User: An arginine sits among the exposed leucines of a helical patch on TusB, a sulfurtransferase complex subunit from Idiomarina. How does this antibody Fv meet it?

Target: MSKNYAVIQLSAELECARSALDLVLSLASLDQSVQLIMLDNAWMSLQSELHKRYGLLELLDVDPVLIASASEPALEDGDIEFQWIAKRDVNALLADYAEVITCN

Starting design: VH: EVQLVESGAEVKKPGSSVKVSCKASGYTFTSYIIHWVRQAPGQGLEWMGGILIALNIPYYAQKFQGRVTITADESTSTAYMELSSLRSEDTAVYYCARTDYDTLDGFDVWGQGTTVTVSS VL: QSALTQPASVSGSLGQSVTISCTGTSSGKRKYDIDSWYQQHPGKAPNLMIYENKRASGVSNRFSGSKSGNTASLTISGLQAEDEADYYCSSRGGKEFAVFGGGTKLTVL

In silico complex, binder last:
Amino acid sequence: MSKNYAVIQLSAELECARSALDLVLSLASLDQSVQLIMLDNAWMSLQSELHKRYGLLELLDVDPVLIASASEPALEDGDIEFQWIAKRDVNALLADYAEVITCN
Amino acid sequence: EVQLVESGAEVKKPGSSVKVSCKASGYTFTSYIIHWVRQAPGQGLEWMGGILIALNIPYYAQKFQGRVTITADESTSTAYMELSSLRSEDTAVYYCARTDYDTLDGFDVWGQGTTVTVSS
Amino acid sequence: QSALTQPASVSGSLGQSVTISCTGTSSGKRKYDIDSWYQQHPGKAPNLMIYENKRASGVSNRFSGSKSGNTASLTISGLQAEDEADYYCSSRGGKEFAVFGGGTKLTVL
């Protein structure tokens, strides 16, 4: 099933991560299908002070975050589900979305 | 003096609705999530849903989806929970509670509870 | 059925220590990470006692939390009469913000 929105988080910087997550939650609350995609080292926000907030995605029936990086990261002991795609494949994936929004 | 103060006890007939209020004071209302947790007589605690105040996003436990509506009014720092199509099984104490949106450190402050009795 | 299992009751004498356990069950592949404990006196709202093995503000140092694998424990040392209450563990439940255990009644003898 294709989704309407892809929200791309470019970095793990706190404001970037917070803005991306808040946007995803807001879109989901408006019954929009949305995927949060974390490029490269952006996935490190999953281990930041925001880590518990990502549990809210499941509460709103949003799929787990999609990490797009050169290799699958080895996340520390945690309960956060994630998906992974090789970075070289992300552009083909993005073609399936109606809207792509980048958070920097 | 952080406080959550709930509305008074309600006696309702089956099939009707009840709306409980939860007025917050002593803190920044929009920095928190307000939750609703109920407890039937002699039973444990049951989470019903909550509302992320800053974004105005309600979310509901699957069991209550379709019967519960959770809202908030920032201008009065008050959250509301409305439960419709009441049955005798809905007889319970209804608590509001808050969680810090930044830290999500459990339910650190609770209202005093609102007793709702559903009887014919 | 609750995903978090607690004993229905425990008891201890004044001045002793007791431990209340809470075990997360596996439901399919979901692992429950028990993160908090609440105390509830009769007719009162619950009180947060422990979050991620740290005492909540104002909670006596007689209360401590620990976790090993799927089991969390609340230990109350130097039991006092006012510790007689119901105790609930809690975890995030995936599509529910919180899942509570069935509760443990502590009796102080």
């Amino acid at each position: 099933m294709s989704k309407n929105y892809a929200v791309i988080q470019l970095s793990a910087e706190l404001e970037c991560a917070r803005s991306a997550l808040d946007l995803v939650l807001s879109l989901a609350s408006l019954d929009q299908s949305v995927q949060l995609i974390m490029l490269d080292n952006a996935w490190m926000s999953l281990q930041s002070e925001l880590h518990k907030r990502y549990g809210l995605l499941e509460l709103l029936d949003v799929d787990p975050v999609l990490i797009a990086s050169a290799s699958e990261p080895a996340l520390e002991d945690g309960d956060i589900e994630f998906q992974w795609i090789a970075k070289r494949d992300v552009n083909a994936l993005l073609a399936d979305y109606a809207e792509v929004i980048t958070c920097n | 003096e952080v406080q959550l103060v709930e509305s008074g006890a309600e006696v309702k007939k089956p099939g009707s609705s009840v709306k409980v209020s939860c007025k917050a004071s002593g803190y920044t209302f929009t920095s928190y999530i307000i939750h609703w947790v109920r407890q039937a007589p002699g039973q444990g605690l049951e989470w019903m849903g909550g509302i992320l105040i800053a974004l105005n996003i309600p979310y509901y436990a699957q069991k209550f989806q379709g019967r519960v509506t959770i809202t908030a009014d920032e201008s009065t720092s008050t959250a509301y929970m409305e439960l419709s199509s009441l049955r005798s099984e809905d007889t319970a104490v209804y608590y509001c509670a808050r969680t810090d949106y930044d830290t999500l450190d459990g339910f650190d402050v609770w209202g005093q509870g609102t007793t709702v009795t559903v009887s014919s | 059925q609750s995903a978090l299992t607690q004993p229905a009751s425990v008891s201890g004498s004044l001045g002793q220590s007791v431990t209340i356990s809470c075990t997360g069950t596996s439901s399919g592949k979901r692992k429950y990470d028990i993160d908090s404990w609440y105390q509830q006196h009769p007719g009162k709202a619950p009180n947060l006692m422990i979050y991620e093995n740290k005492r909540a503000s104002g909670v006596s140092n007689r209360f401590s939390g620990s976790k090993s694998g799927n089991t969390a424990s609340l230990t109350i040392s130097g039991l006092q009469a006012e510790d007689e209450a119901d105790y609930y563990c809690s975890s995030r439940g995936g599509k529910e913000f919180a899942v509570f255990g069935g509760g443990t009644k502590l009796t102080v003898l």

Expert: The structures here are computed, and each change in binding is a model's judgment of the predicted interface, not a measurement. Numbering runs sequentially along each chain, with no antibody scheme.

That arginine, target R53, forms a salt bridge with heavy D102 and lies against heavy Y101 and L104. Heavy I57, heavy Y59 and light F97 cover target leucines, while light E52, R30 and K95 pair with target K52, E58 and D61, respectively.

User: What does heavy T99I + light A56Q do in the first round?

Expert: Predicted affinity rises, and this becomes the best design so far. Neither position holds a steady contact with the target before or after. Elsewhere, the backbone of heavy T103 gains a hydrogen bond to target K52, which loses its packing with light Y51 and its salt bridge with light E52. The benefit may be indirect, and neither replacement can be credited alone.

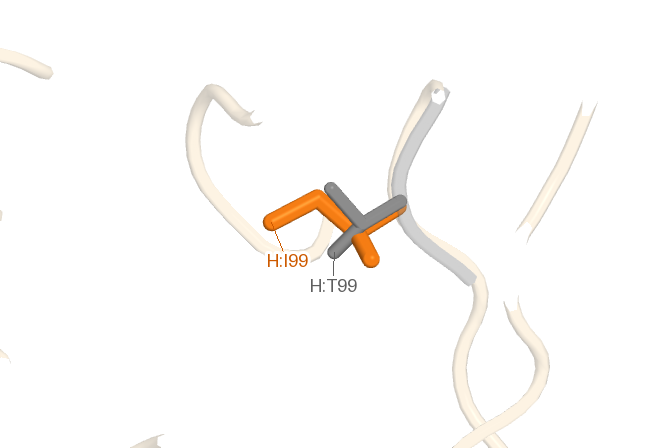
Heavy T99I, with the old side chain gray and the new one orange; target residues, blue in the close-ups, are too distant to appear here. These views use one predicted model apiece and draw its polar contacts as dashes; the text counts only contacts that most of the models share.

User: What about heavy N56G?

Expert: It ranks about the same, so the asparagine stays. Neither residue engages the target from this CDR-H2 position, which suggests the side chain contributes little.

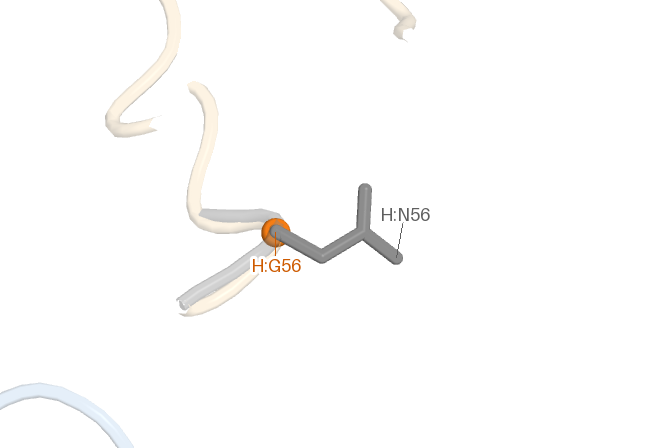
Heavy N56G, with no target residue near enough to draw.

User: And heavy L52I?

Expert: This variant is predicted to bind more tightly and is carried forward. Where leucine has no stable contact, isoleucine in CDR-H2 grazes target L25 and L56. CDR-H3 gains too: heavy Y101 packs against target D22, heavy D102 pairs with target R18, and heavy L104 reaches target L56. Branching closer to the backbone may help seat the neighbouring loop.

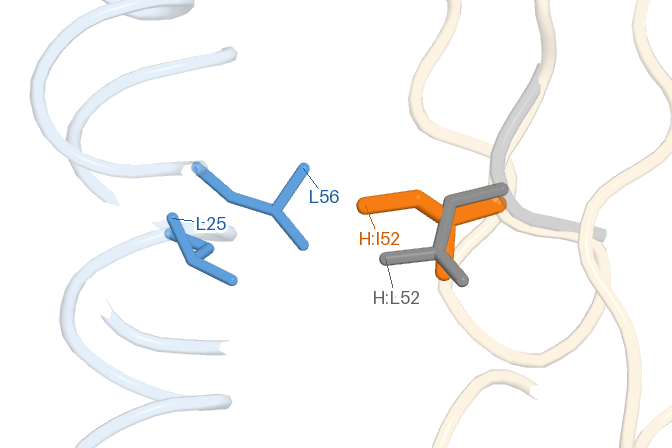
Heavy L52I beside target L25 and L56.

User: How does light K29I fare?

Expert: Predicted affinity is essentially unchanged, and the replacement is not kept. Neither side chain at this CDR-L1 position holds on to the target. Adjacent light R30 loses its salt bridge with target E58, apparently at little cost.

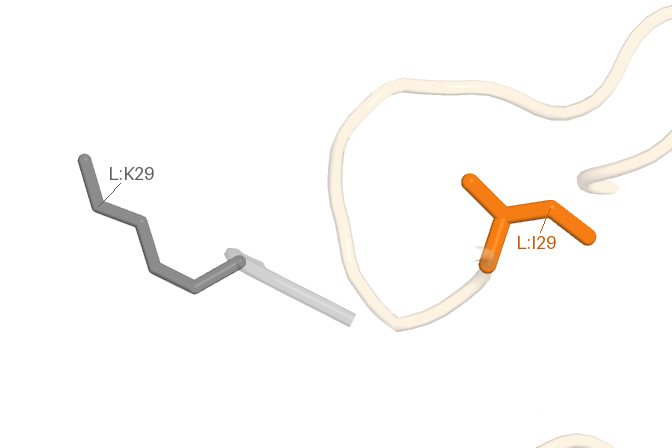
Light K29I, with the old binder laid onto the new pose and no target residue close enough to show.

User: What happens with heavy Y101I + light E52S?

Expert: Predicted affinity falls sharply against the best design so far. In CDR-H3, the tyrosine hydrogen-bonds to target D22 and rests against D22, R53 and L56; isoleucine retains only the packing and backbone hydrogen bond with R53. Serine in CDR-L2 gives up the salt bridge to target K52, and heavy D105 loses its own bridge to that lysine. Either replacement could be responsible.

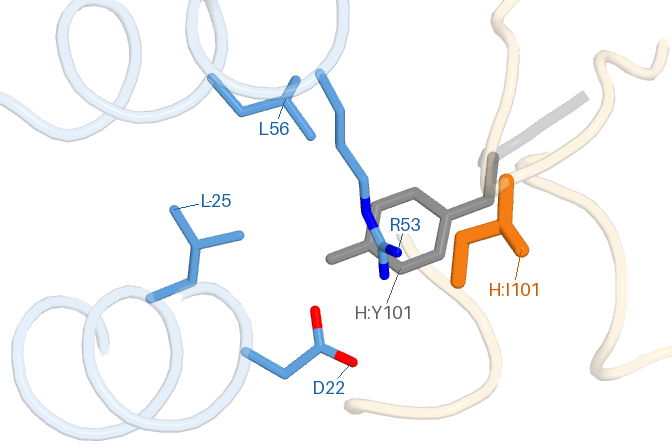
Heavy Y101I with target D22, L25, R53 and L56.

User: And heavy Y101M + light E52W at the same positions?

Expert: This pair also ranks far lower and is dropped. Methionine holds target R53 but, lacking the ring and hydroxyl, lets go of D22 and L56. Tryptophan lies against target K52 without a charge to pair with it. Heavy L55 picks up target L25, while heavy L104 leaves target L56 and heavy D105 again loses its bridge. Hydrophobic bulk seems a poor substitute for the lost polar contacts.

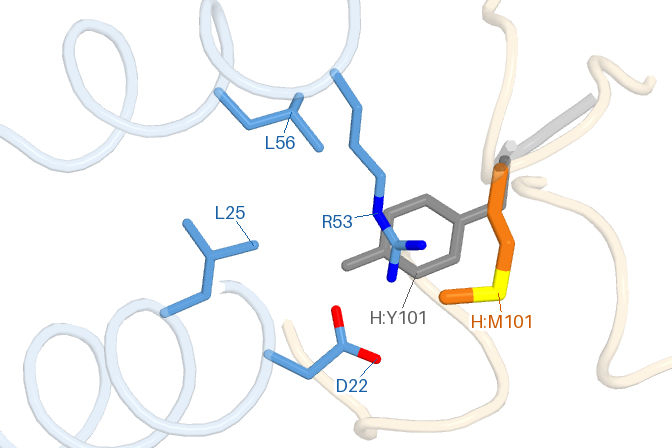
Heavy Y101M with target D22, L25, R53 and L56.

User: What does light G94Y do?

Expert: The predicted effect is neutral, so glycine remains. Glycine in CDR-L3 only brushes target E58 and L59, whereas tyrosine packs against E58. Light K95 adds packing and a backbone hydrogen bond with that glutamate, and heavy I57 reaches target S26. The added contacts do not translate into a higher rank.

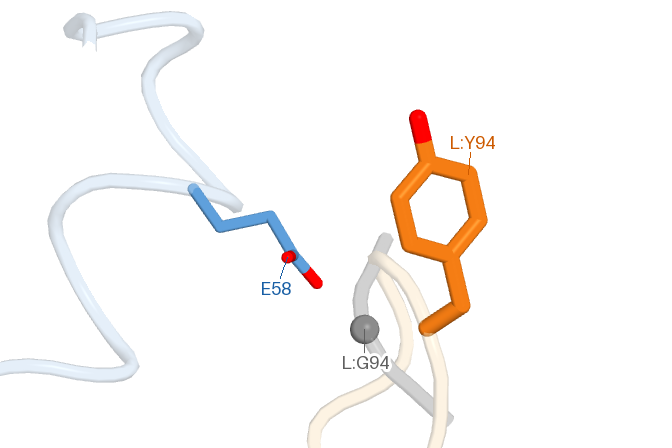
Light G94Y next to target E58.

User: How about heavy I57S + light K31V?

Expert: It ranks level with the best design so far and is not adopted. In CDR-H2, serine trades isoleucine's packing against target L25, S29 and L60 for a hydrogen bond to S29. Light position 31 has no lasting contact either way. Heavy Y59 now covers target L60 and light K95 leans on target E58, perhaps compensating, though heavy D102 loses target R18 and heavy L104 loses target L56.

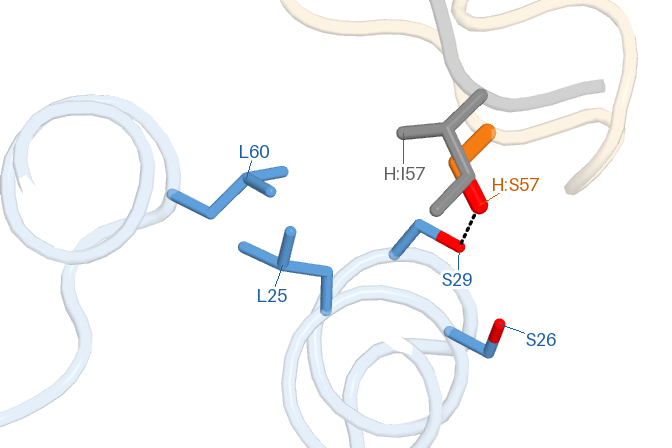
Heavy I57S among target L25, S26, S29 and L60.

User: What comes of heavy D102W + heavy L104W?

Expert: The pair is expected to reduce affinity greatly and is set aside. The aspartate bridges target R18 and R53; tryptophan packs against target L14, R18 and L50 but cannot balance the arginines' charge. At heavy 104, tryptophan touches the same target K52, R53 and L56 as leucine. Among other shifts, light F97 loses target L56. Lost charge pairing is a plausible cause, as is crowding in CDR-H3.

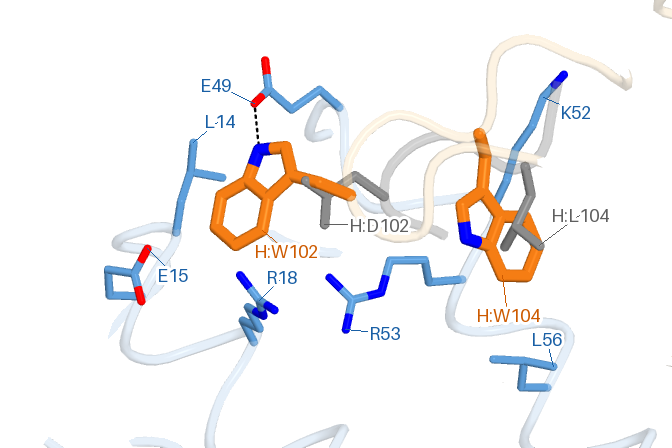
Heavy D102W + heavy L104W with target L14, E15, R18, E49, K52, R53 and L56.

User: And heavy L104Q + light Q56A?

Expert: The predicted effect is positive, making this the best design so far. Glutamine keeps leucine's packing against target K52 but not R53 or L56, and light position 56 returns to alanine, still without a steady contact. Target K52 gains a salt bridge with light D35 while losing its bonds to heavy D105 and light Y51. Heavy L55 reaches target L25, and light K95 hydrogen-bonds to the backbone of target E58. A polar side chain may suit the charged surroundings of heavy 104, but this round does not separate the replacements.

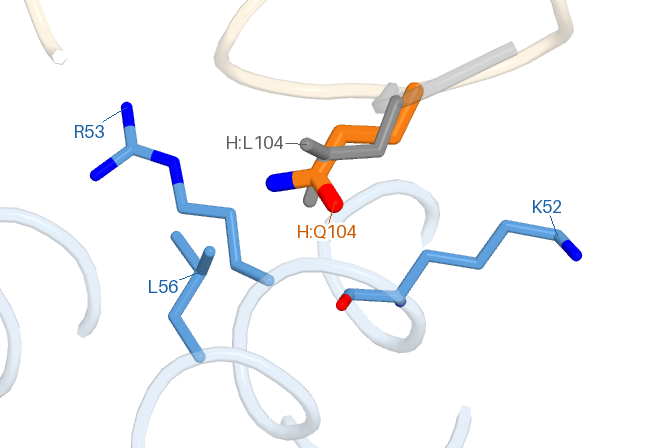
Heavy L104Q beside target K52, R53 and L56.

User: What if heavy I52L puts the leucine back?

Expert: The design is predicted to bind more weakly, so isoleucine stays. Leucine still skims target L25 but no longer L56. Heavy L55 slips off target L25, and heavy Y101 loses its backbone hydrogen bond to target R53. This agrees with the third round and suggests that isoleucine acts mostly by positioning other residues.

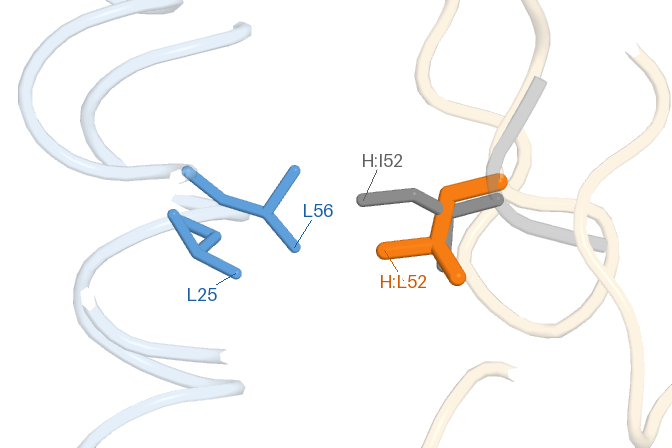
Heavy I52L beside target L25 and L56.

User: How does heavy L55R + heavy D102K compare?

Expert: It ranks far lower and is not kept. Arginine in CDR-H2 stays against target D22, exchanging packing with L25 for a hydrogen bond to S26. Lysine loses the bridges to target R18 and R53 and only grazes E49 and R53. Heavy Y101 also loses its hydrogen bond to target D22 and its backbone bond to R53. Repulsion between lysine and the target arginines probably contributes.

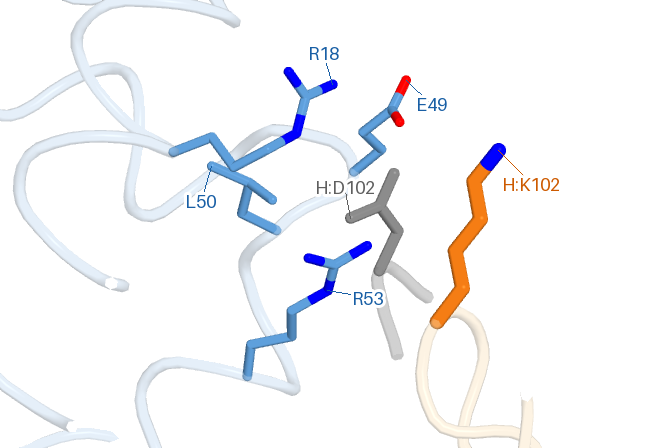
Heavy D102K with target R18, E49, L50 and R53.

User: What about heavy D102W + light R92Q?

Expert: Predicted affinity falls, and the best design so far stands. Tryptophan lies against target R18, L50 and R53 without the aspartate's salt bridges, and heavy Y101 loses its packing and backbone bond with R53. In CDR-L3, arginine's faint contacts with target K52, G55, L56 and L59 shrink to K52 alone with glutamine. The missing negative charge is again a suspect, though it is not isolated.

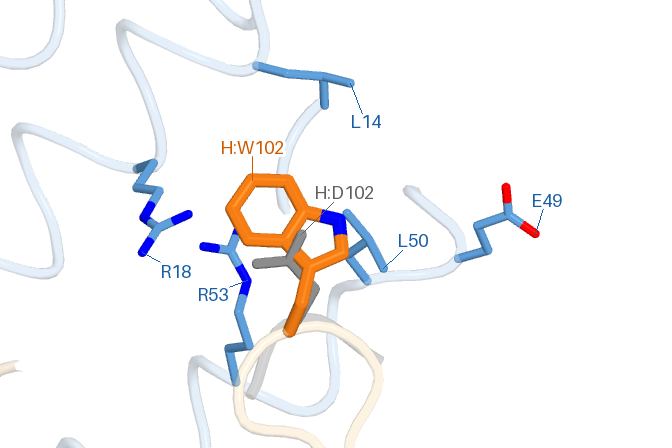
Heavy D102W with target L14, R18, E49, L50 and R53.

User: And heavy L55I + heavy D102E?

Expert: The predicted effect is strongly negative, so neither is retained. Isoleucine still packs against target D22 and L25. Glutamate, like aspartate, bridges target R18 and R53, touches L50 and sits near the like charge of E49. Heavy I57 even adds target S26. The contacts do not explain the drop; side-chain length or branching may matter.

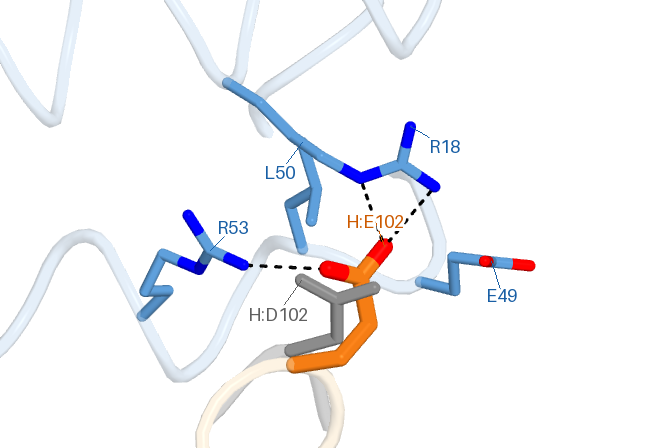
Heavy D102E with target R18, E49, L50 and R53.

User: What does heavy P58N + heavy Y101L do?

Expert: This combination is expected to reduce affinity and is left behind. Leucine packs against target R53 but loses tyrosine's hydrogen bonds to D22 and R53 and its contact with L56. Asparagine drops proline's slight touch on target L60, and heavy D102 loses its bridge to target R18. New hydrogen bonds to target K52, from heavy Q104 and light Y51, apparently fail to make up the difference.

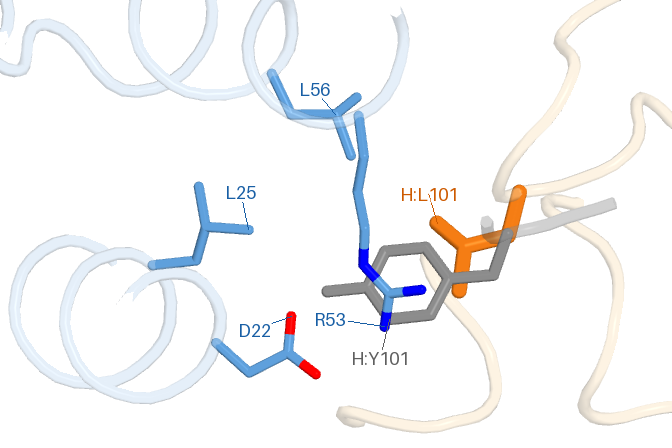
Heavy Y101L with target D22, L25, R53 and L56.

User: How does heavy Y59H + light F97M turn out?

Expert: It is predicted to bind more weakly and is not carried forward. Histidine in CDR-H2 keeps target L59 but loses L56, while methionine in CDR-L3 touches both, as phenylalanine does. Light K95 loses its hold on target E58. Large aromatic rings may cover these leucines better than a smaller polar ring or a flexible chain.

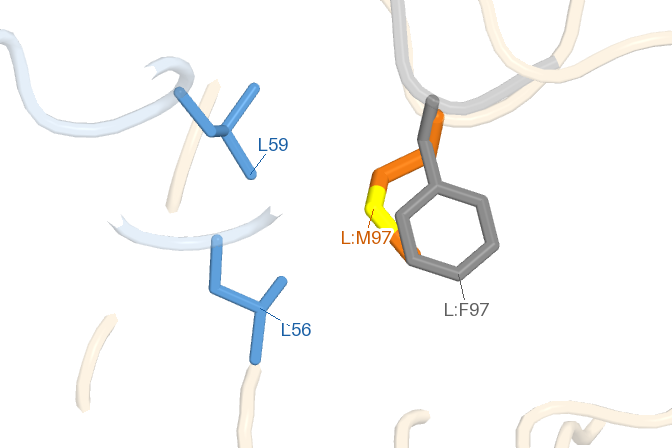
Light F97M against target L56 and L59.

User: Which design is best overall?

Expert: The design from the tenth round, which ranks far higher than the start and has a confidently predicted interface. It carries heavy L52I + heavy T99I + heavy L104Q, with the light chain back at its starting sequence.

Final design: VH: EVQLVESGAEVKKPGSSVKVSCKASGYTFTSYIIHWVRQAPGQGLEWMGGIIIALNIPYYAQKFQGRVTITADESTSTAYMELSSLRSEDTAVYYCARIDYDTQDGFDVWGQGTTVTVSS VL: QSALTQPASVSGSLGQSVTISCTGTSSGKRKYDIDSWYQQHPGKAPNLMIYENKRASGVSNRFSGSKSGNTASLTISGLQAEDEADYYCSSRGGKEFAVFGGGTKLTVL

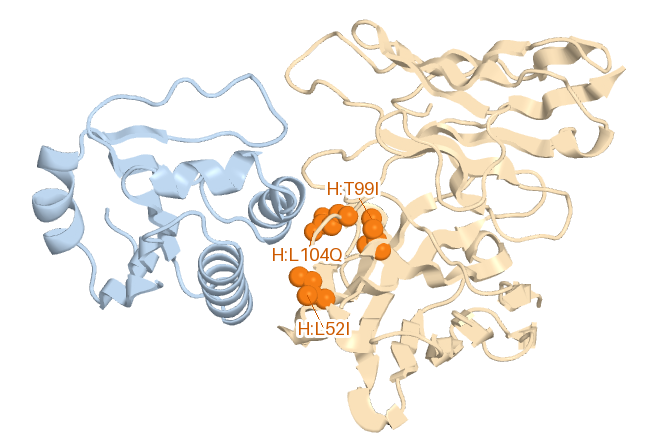
The whole final complex, with the target pale blue, the binder pale orange and side chains that differ from the start as orange spheres.

User: So what does this target want from a binder?

Expert: The predictions favor a CDR-H3 fitted around target R53: tyrosine at heavy 101, to pack there and hydrogen-bond to target D22, and aspartate at heavy 102, to bridge target R18 and R53. Every variant replacing either ranks lower, although each also carries another replacement.

Over the target's leucines, they favor isoleucine rather than leucine at heavy 52, the only preference isolated in both directions, and the aromatic pair of heavy Y59 and light F97. Around target K52, the best design offers acidic light D35 and E52 with polar heavy Q104. That glutamine and heavy I99 each arrive in a favorable pair, so their individual shares are uncertain.

Heavy 56 and 57 and light 29, 31 and 94 tolerate the replacements tried, with no predicted gain. The predictions argue against aliphatic side chains or methionine at heavy 101, against bulky or positive ones at heavy 102, and against assuming that a conservative pair such as heavy L55I + heavy D102E is harmless.